# Side-chain preferences of a minibinder against a MafI family immunity protein

A lone tryptophan, the only one in the target sequence, sat at one end of the binding site on this MafI family immunity protein from *Sphingomonas*. Beside it ran a helical stripe of phenylalanine and tyrosine rings, bordered by glutamates.

The target sequence was: MNDIAHRVRTLGLGFTDRIESWRLGFALEYIDFNELPLAFETLYTYIDEYSEKISSTEFRELNELSQLLNTPLNSVTRGGLTDLISDQD

The 71-residue minibinder began as: GLSEEDRQVVDRLYRIVEVQARKAGERGPEPLRLLADILSRFAERVQSGNPALARALRSVARRAVEAALAQ

Predicted structure:
Amino acid sequence: MNDIAHRVRTLGLGFTDRIESWRLGFALEYIDFNELPLAFETLYTYIDEYSEKISSTEFRELNELSQLLNTPLNSVTRGGLTDLISDQD
Amino acid sequence: GLSEEDRQVVDRLYRIVEVQARKAGERGPEPLRLLADILSRFAERVQSGNPALARALRSVARRAVEAALAQ
């Protein structure tokens, strides 16, 4: 079993340069309440709303976590996140 | 009716609203407004298969909105 809570926290902490720390802290606090789907939903909402770009690695992690947590991204959100992908390989 | 598991989730969510309401003086109403929006989306997702849970989630969302407005 992957440590999904650790992955959500690690993903969220990777956005400190793009999203205000208090927002990330708010989202990740739900992990402490044993509300992992809520933590993830809050986090991706902030990513979609405030991040100007994401890496393809971040996008894949978002999709994988959405499936593991049974919180699938809807077509509008998934399309919006795809538009943010900025691969600099 | 709510299953035992669903009831426990709903009870936990009400406690979370209470915690976030106590913090709202420092953070403003945004966390409570967002929580309400997310719970409404969860309610929409489960409406057809579990209408009792959908109703309960909307009740928690309303509580979160009320707490946000009290700021």

All structures were computed, and each shift in binding reflects how a structure prediction model rated the interface, with nothing measured.

In the starting design, binder helix 1 lay along target Phe26, Tyr30 and Phe33. After a short loop, helix 2 ran from target Trp22 across Tyr46 and Thr45 to Leu38 and Glu41. Each candidate carried one or more changes to the baseline, the best binder at that point, and was compared with it.

## The two helices and their connecting loop

The first candidate combined Ile16Ala, Arg27Leu and Glu30Asn, and was predicted to weaken binding greatly. Binder Ile16 had rested against target Tyr30 and Phe33, and binder Arg27 had paired with target Glu29. Binder Glu30 had engaged target Trp22, Arg23 and Tyr46. No reliable pose emerged, so the loss could not be apportioned between the reduced hydrophobic bulk and the missing charges.

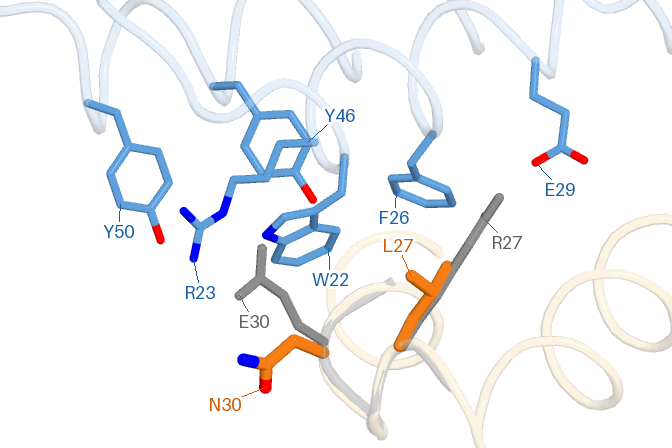
Glu30Asn and Arg27Leu are laid onto the baseline pose near target Trp22, Arg23 and Glu29, with old side chains gray, new ones orange and target residues blue. The close-ups each come from a single predicted structure, whose polar contacts are dashed; the text goes by what most predictions agree on, which may be fewer bonds.

For Arg12Glu, Arg27Gln and Leu34Ala together, the predicted effect was strongly negative. The binder adopted a different pose: position 12 left its salt bridge with target Glu35 for one with target Arg23, position 34 moved from target Thr45 and Tyr46 to Tyr30 and Phe33, and position 27 lost steady contact. Charge reversal beside target Glu35 may have encouraged the rearrangement, but was not tested alone.

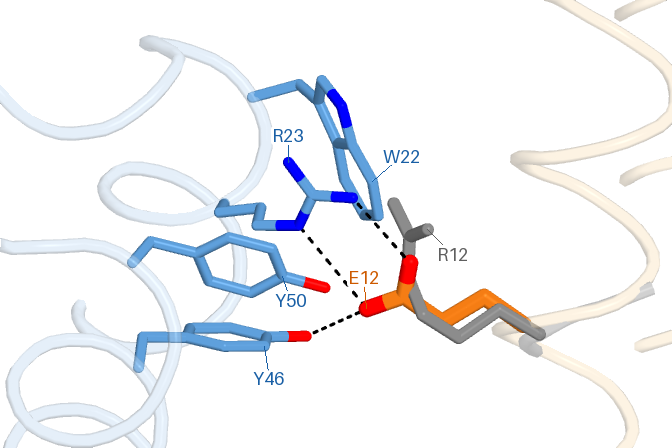
Arg12Glu is shown near target Trp22, Arg23 and Tyr46, with the old binder laid onto the new pose.

A candidate carrying Lys23Gln, Pro31Asp and Arg45Glu was much less likely to bind, by the model, and could not be placed with confidence. Binder Lys23 had paired with target Glu29, and binder Pro31 had lain against target Trp22 and Phe26, while binder Arg45 had only grazed target Glu41 and the loop around Pro72. New carboxylates probably suited neither the rings nor the acidic border.

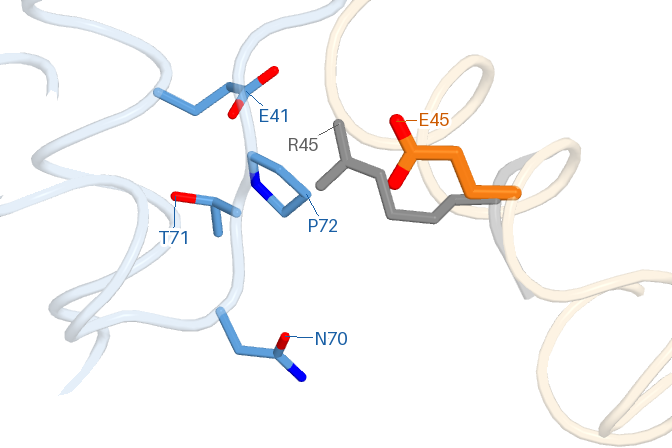
Arg45Glu is laid onto the baseline pose beside target Glu41, Asn70, Thr71 and Pro72.

The combination of Gln20Met, Arg27Gln and Glu30Ala was predicted to be highly deleterious. It altered the helix 1 residue touching target Phe26 and removed the charges that had paired with target Glu29 and Arg23. With no dependable pose, the methionine could not be judged separately, and the starting design remained the baseline.

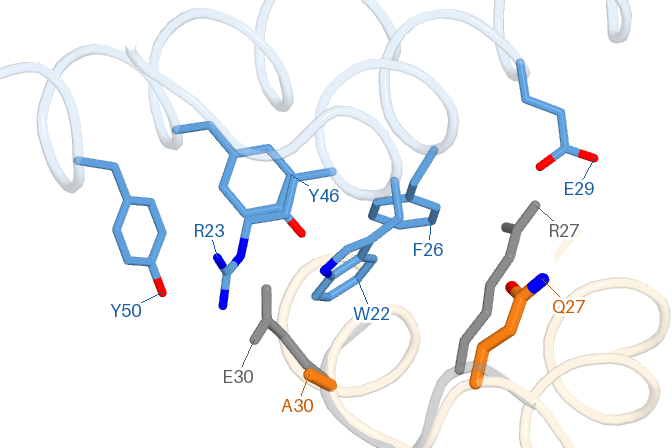
Glu30Ala and Arg27Gln are overlaid on the baseline pose near target Trp22, Arg23 and Glu29.

Gln20Ile, in helix 1, was predicted to boost binding greatly and was carried forward. Both side chains touched target Phe26, but a branched hydrocarbon presumably matched the ring better than a polar amide did. Binder Lys23 gained packing against target Phe26 and Glu29, as did binder Leu35 against target Tyr30. The improvement came even though binder Arg27 lost its salt bridge to target Glu29, and binder Arg12 and Glu30 no longer packed against target Glu35 and Trp22, respectively.

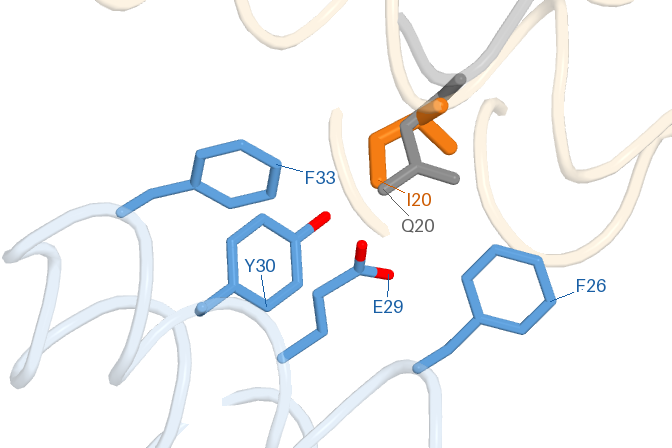
Gln20Ile is shown with target Phe26, Glu29, Tyr30 and Phe33.

In the loop, Glu26Gly was predicted to diminish binding sharply. Binder Glu26 had made no lasting contact with the target, and the candidate had no trustworthy pose, so contacts did not explain the result. Glycine's flexibility may have loosened the turn that positioned the helices.

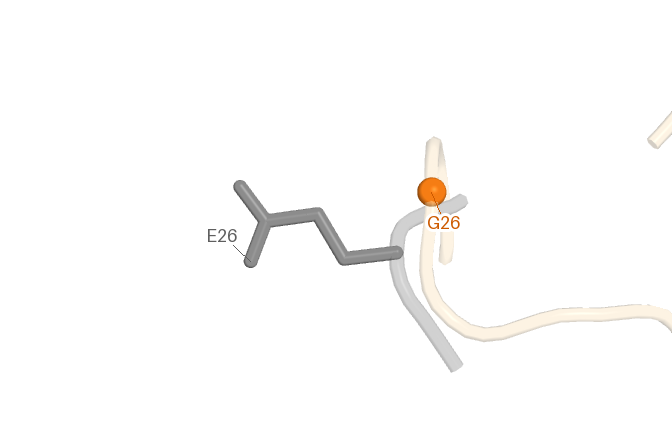
Glu26Gly is laid onto the baseline pose, with no target residue close enough to be drawn.

## The flanks of the aromatic stripe

Together, Gln8Arg, Val9Arg and Leu34Phe were predicted to strengthen binding, and all three entered the baseline. On helix 1, Arg8 found no steady partner, whereas Arg9, unlike the valine, reached target Glu35 and formed a salt bridge. On helix 2, Phe34 kept the leucine's contacts with target Thr45 and Tyr46 and exchanged Thr42 for Glu49. Binder Glu30 also settled against target Tyr50, and binder Arg41 gained a hydrogen bond to target Thr45. Either the added positive charge or the broader ring could have helped, as no change was isolated.

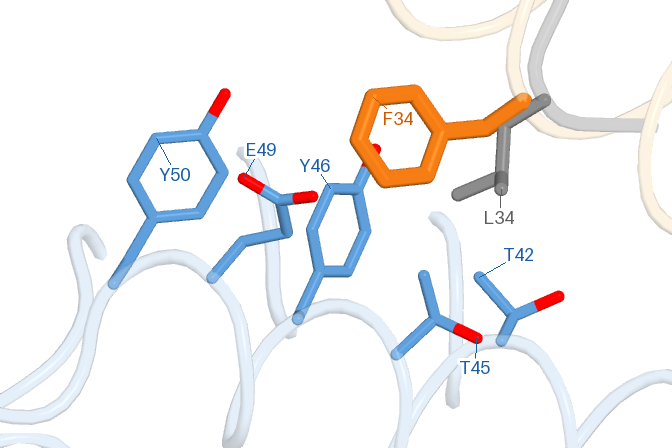
Leu34Phe is shown among target Thr42, Thr45, Tyr46, Glu49 and Tyr50.

The predicted effect of Ala24Phe, late in helix 1, was negative. The alanine had just brushed target Phe26, while the phenylalanine pressed against target Gly25, Phe26 and Glu29. Binder Phe34 gained contacts too, but binder Lys23 lost target Phe26 and binder Glu30 lost target Tyr50. The extra bulk seemed to win its contacts by unsettling more useful ones.

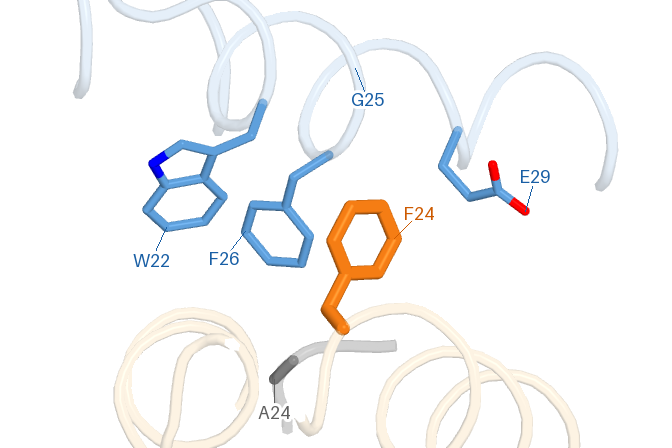
Ala24Phe is shown beside target Trp22, Gly25, Phe26 and Glu29.

Lys23Tyr made the design far less likely to bind, by the model. The lysine had lain along target Phe26 and formed a salt bridge with target Glu29, whereas the tyrosine held no steady contact. Binder Pro31 also parted from target Trp22. A rigid ring apparently could not follow the path of a slender, flexible chain.

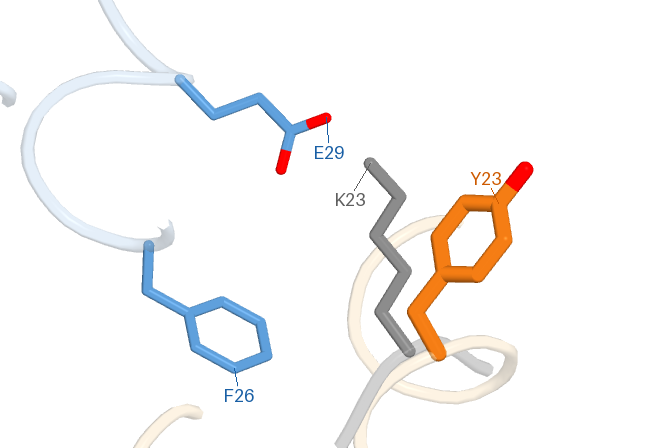
Lys23Tyr is shown next to target Phe26 and Glu29.

## Along helix 2

Arg45Glu alone was predicted to be severely deleterious. In this baseline, binder Arg45 formed a salt bridge with target Glu41 and leaned on target Pro72. The candidate yielded no reliable pose, plausibly because attraction to that glutamate had become repulsion.

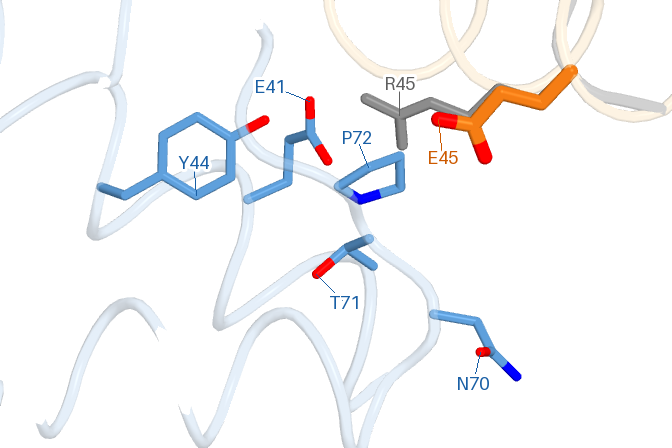
Arg45Glu is overlaid on the baseline pose near target Glu41, Tyr44 and Pro72.

Glu30Asp was predicted to be neutral and was not adopted. The shorter acid kept the salt bridge to target Arg23 but gave up the hydrogen bond and packing with target Tyr50, while binder Phe34 shifted from target Glu49 to Tyr50. With the charge pair intact, the longer reach appeared dispensable.

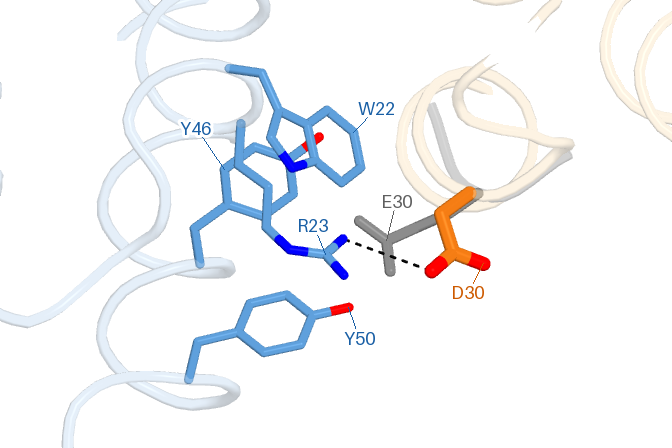
Glu30Asp is shown with target Trp22, Arg23, Tyr46 and Tyr50.

With Leu35Val, binding was predicted to weaken. The leucine had spanned target Tyr30 and Leu38, but valine only skimmed Tyr30. Elsewhere, binder Ile16 gained contact with target Glu35 and binder Phe34 lost target Glu49. Valine was probably too short to fill this hydrophobic space.

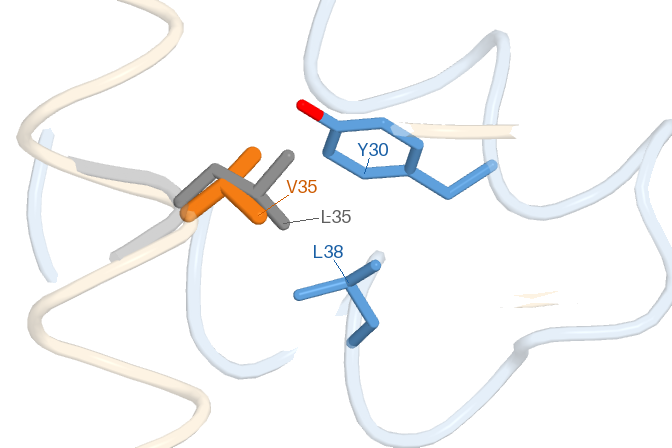
Leu35Val is shown beside target Tyr30 and Leu38.

## The polar rim and the hydrophobic centre

Lys23Gln on its own had essentially no predicted effect, and the baseline kept its lysine. Glutamine still lay against target Phe26 and replaced the salt bridge to target Glu29 with a hydrogen bond. Set beside the tyrosine result, this suggested that a flexible chain with a polar tip mattered more than charge.

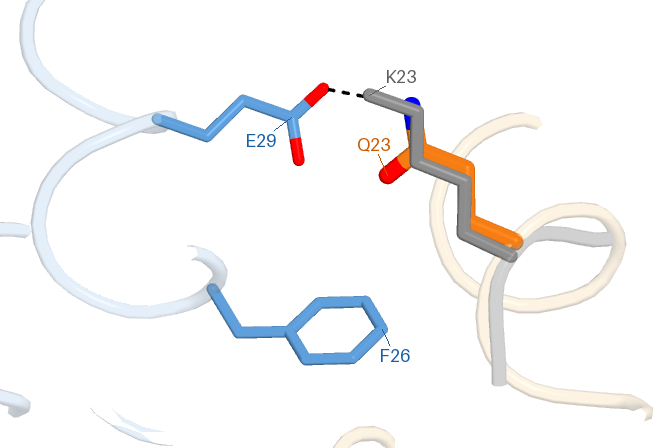
Lys23Gln is shown with target Phe26 and Glu29.

A candidate joining Glu30Asp, Arg41Gln and Arg45Asp was predicted to diminish binding greatly, and its placement was uncertain. Both binder arginines had paired with target Glu41, and binder Arg41 had also hydrogen-bonded to target Thr45. Since Glu30Asp alone had been neutral, the arginine replacements were the likelier cause, though their shares could not be separated.

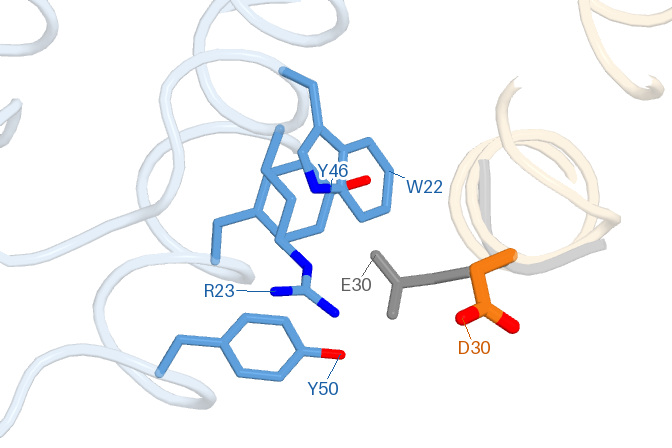
Glu30Asp is laid onto the baseline pose near target Trp22, Arg23, Tyr46 and Tyr50.

The loop change Arg27Lys left predicted binding about the same and was not retained. Either side chain rested on target Trp22, consistent with both offering the indole ring a long, positively charged chain.

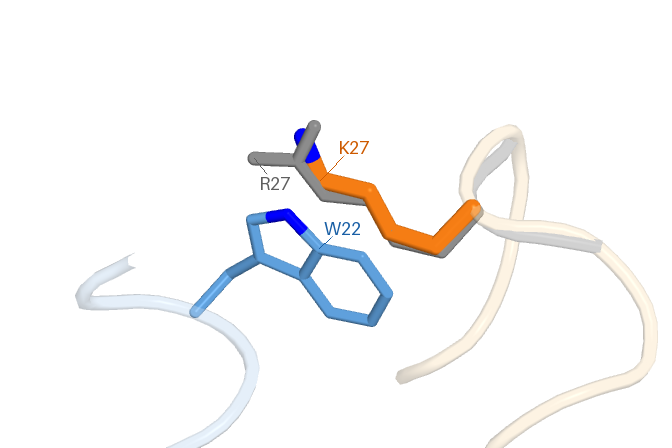
Arg27Lys is shown beside target Trp22.

For Ile16Leu, in helix 1, the predicted effect was strongly negative. Leucine still touched target Tyr30 and Phe33, and binder Val19 gained contact with target Glu29. However, binder Arg12 lost its salt bridge to target Glu35, and binder Ile20 and Lys23 lost packing against target Tyr30 and Glu29, respectively. Moving the side chain's branch point may have altered how the whole helix was seated.

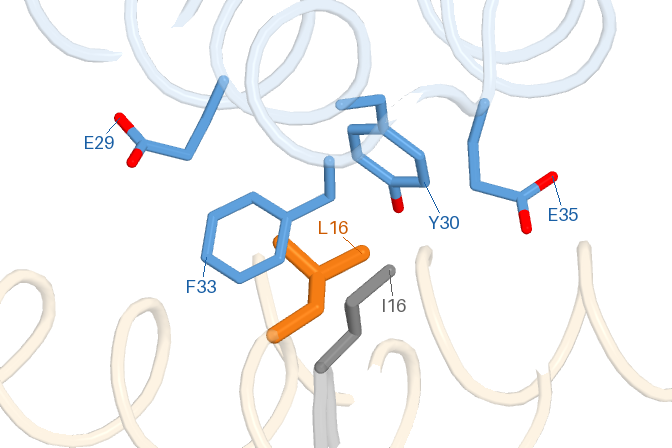
Ile16Leu is shown among target Glu29, Tyr30, Phe33 and Glu35.

## The interface as a whole

The best design carried Gln8Arg, Val9Arg, Gln20Ile and Leu34Phe. Its interface was modelled with confidence, and it was predicted to bind far better than the starting design.

Its sequence was: GLSEEDRRRVDRLYRIVEVIARKAGERGPEPLRFLADILSRFAERVQSGNPALARALRSVARRAVEAALAQ

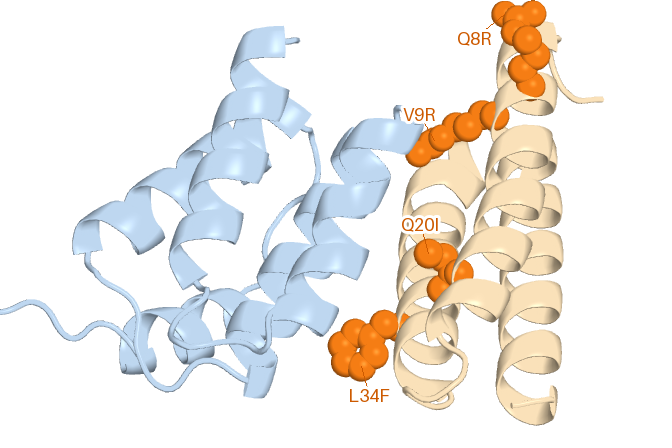
The whole final complex is shown with the target pale blue, the binder pale orange and the side chains that differ from the start as orange spheres.

The predictions favored closely fitted hydrophobic side chains over target Phe26, Tyr30, Phe33 and Leu38: isoleucine at binder positions 16 and 20, and leucine at 35. Binder Val19, Pro31, Ile38 and Phe42 completed that surface but were never varied alone, and binder Phe34, against target Tyr46, was favored only as part of a combination.

Around this centre, the predictions favored complementary polar groups. Binder arginines 9 and 12 faced target Glu35, and binder arginines 41 and 45 faced target Glu41. Either acid served at binder position 30, opposite target Arg23, as did lysine or glutamine at position 23 and arginine or lysine at 27. On the binder, the predictions argued against an acid at 45, the aromatic rings tried at 23 and 24, glycine at loop position 26, and even the seemingly conservative valine at 35 or leucine at 16.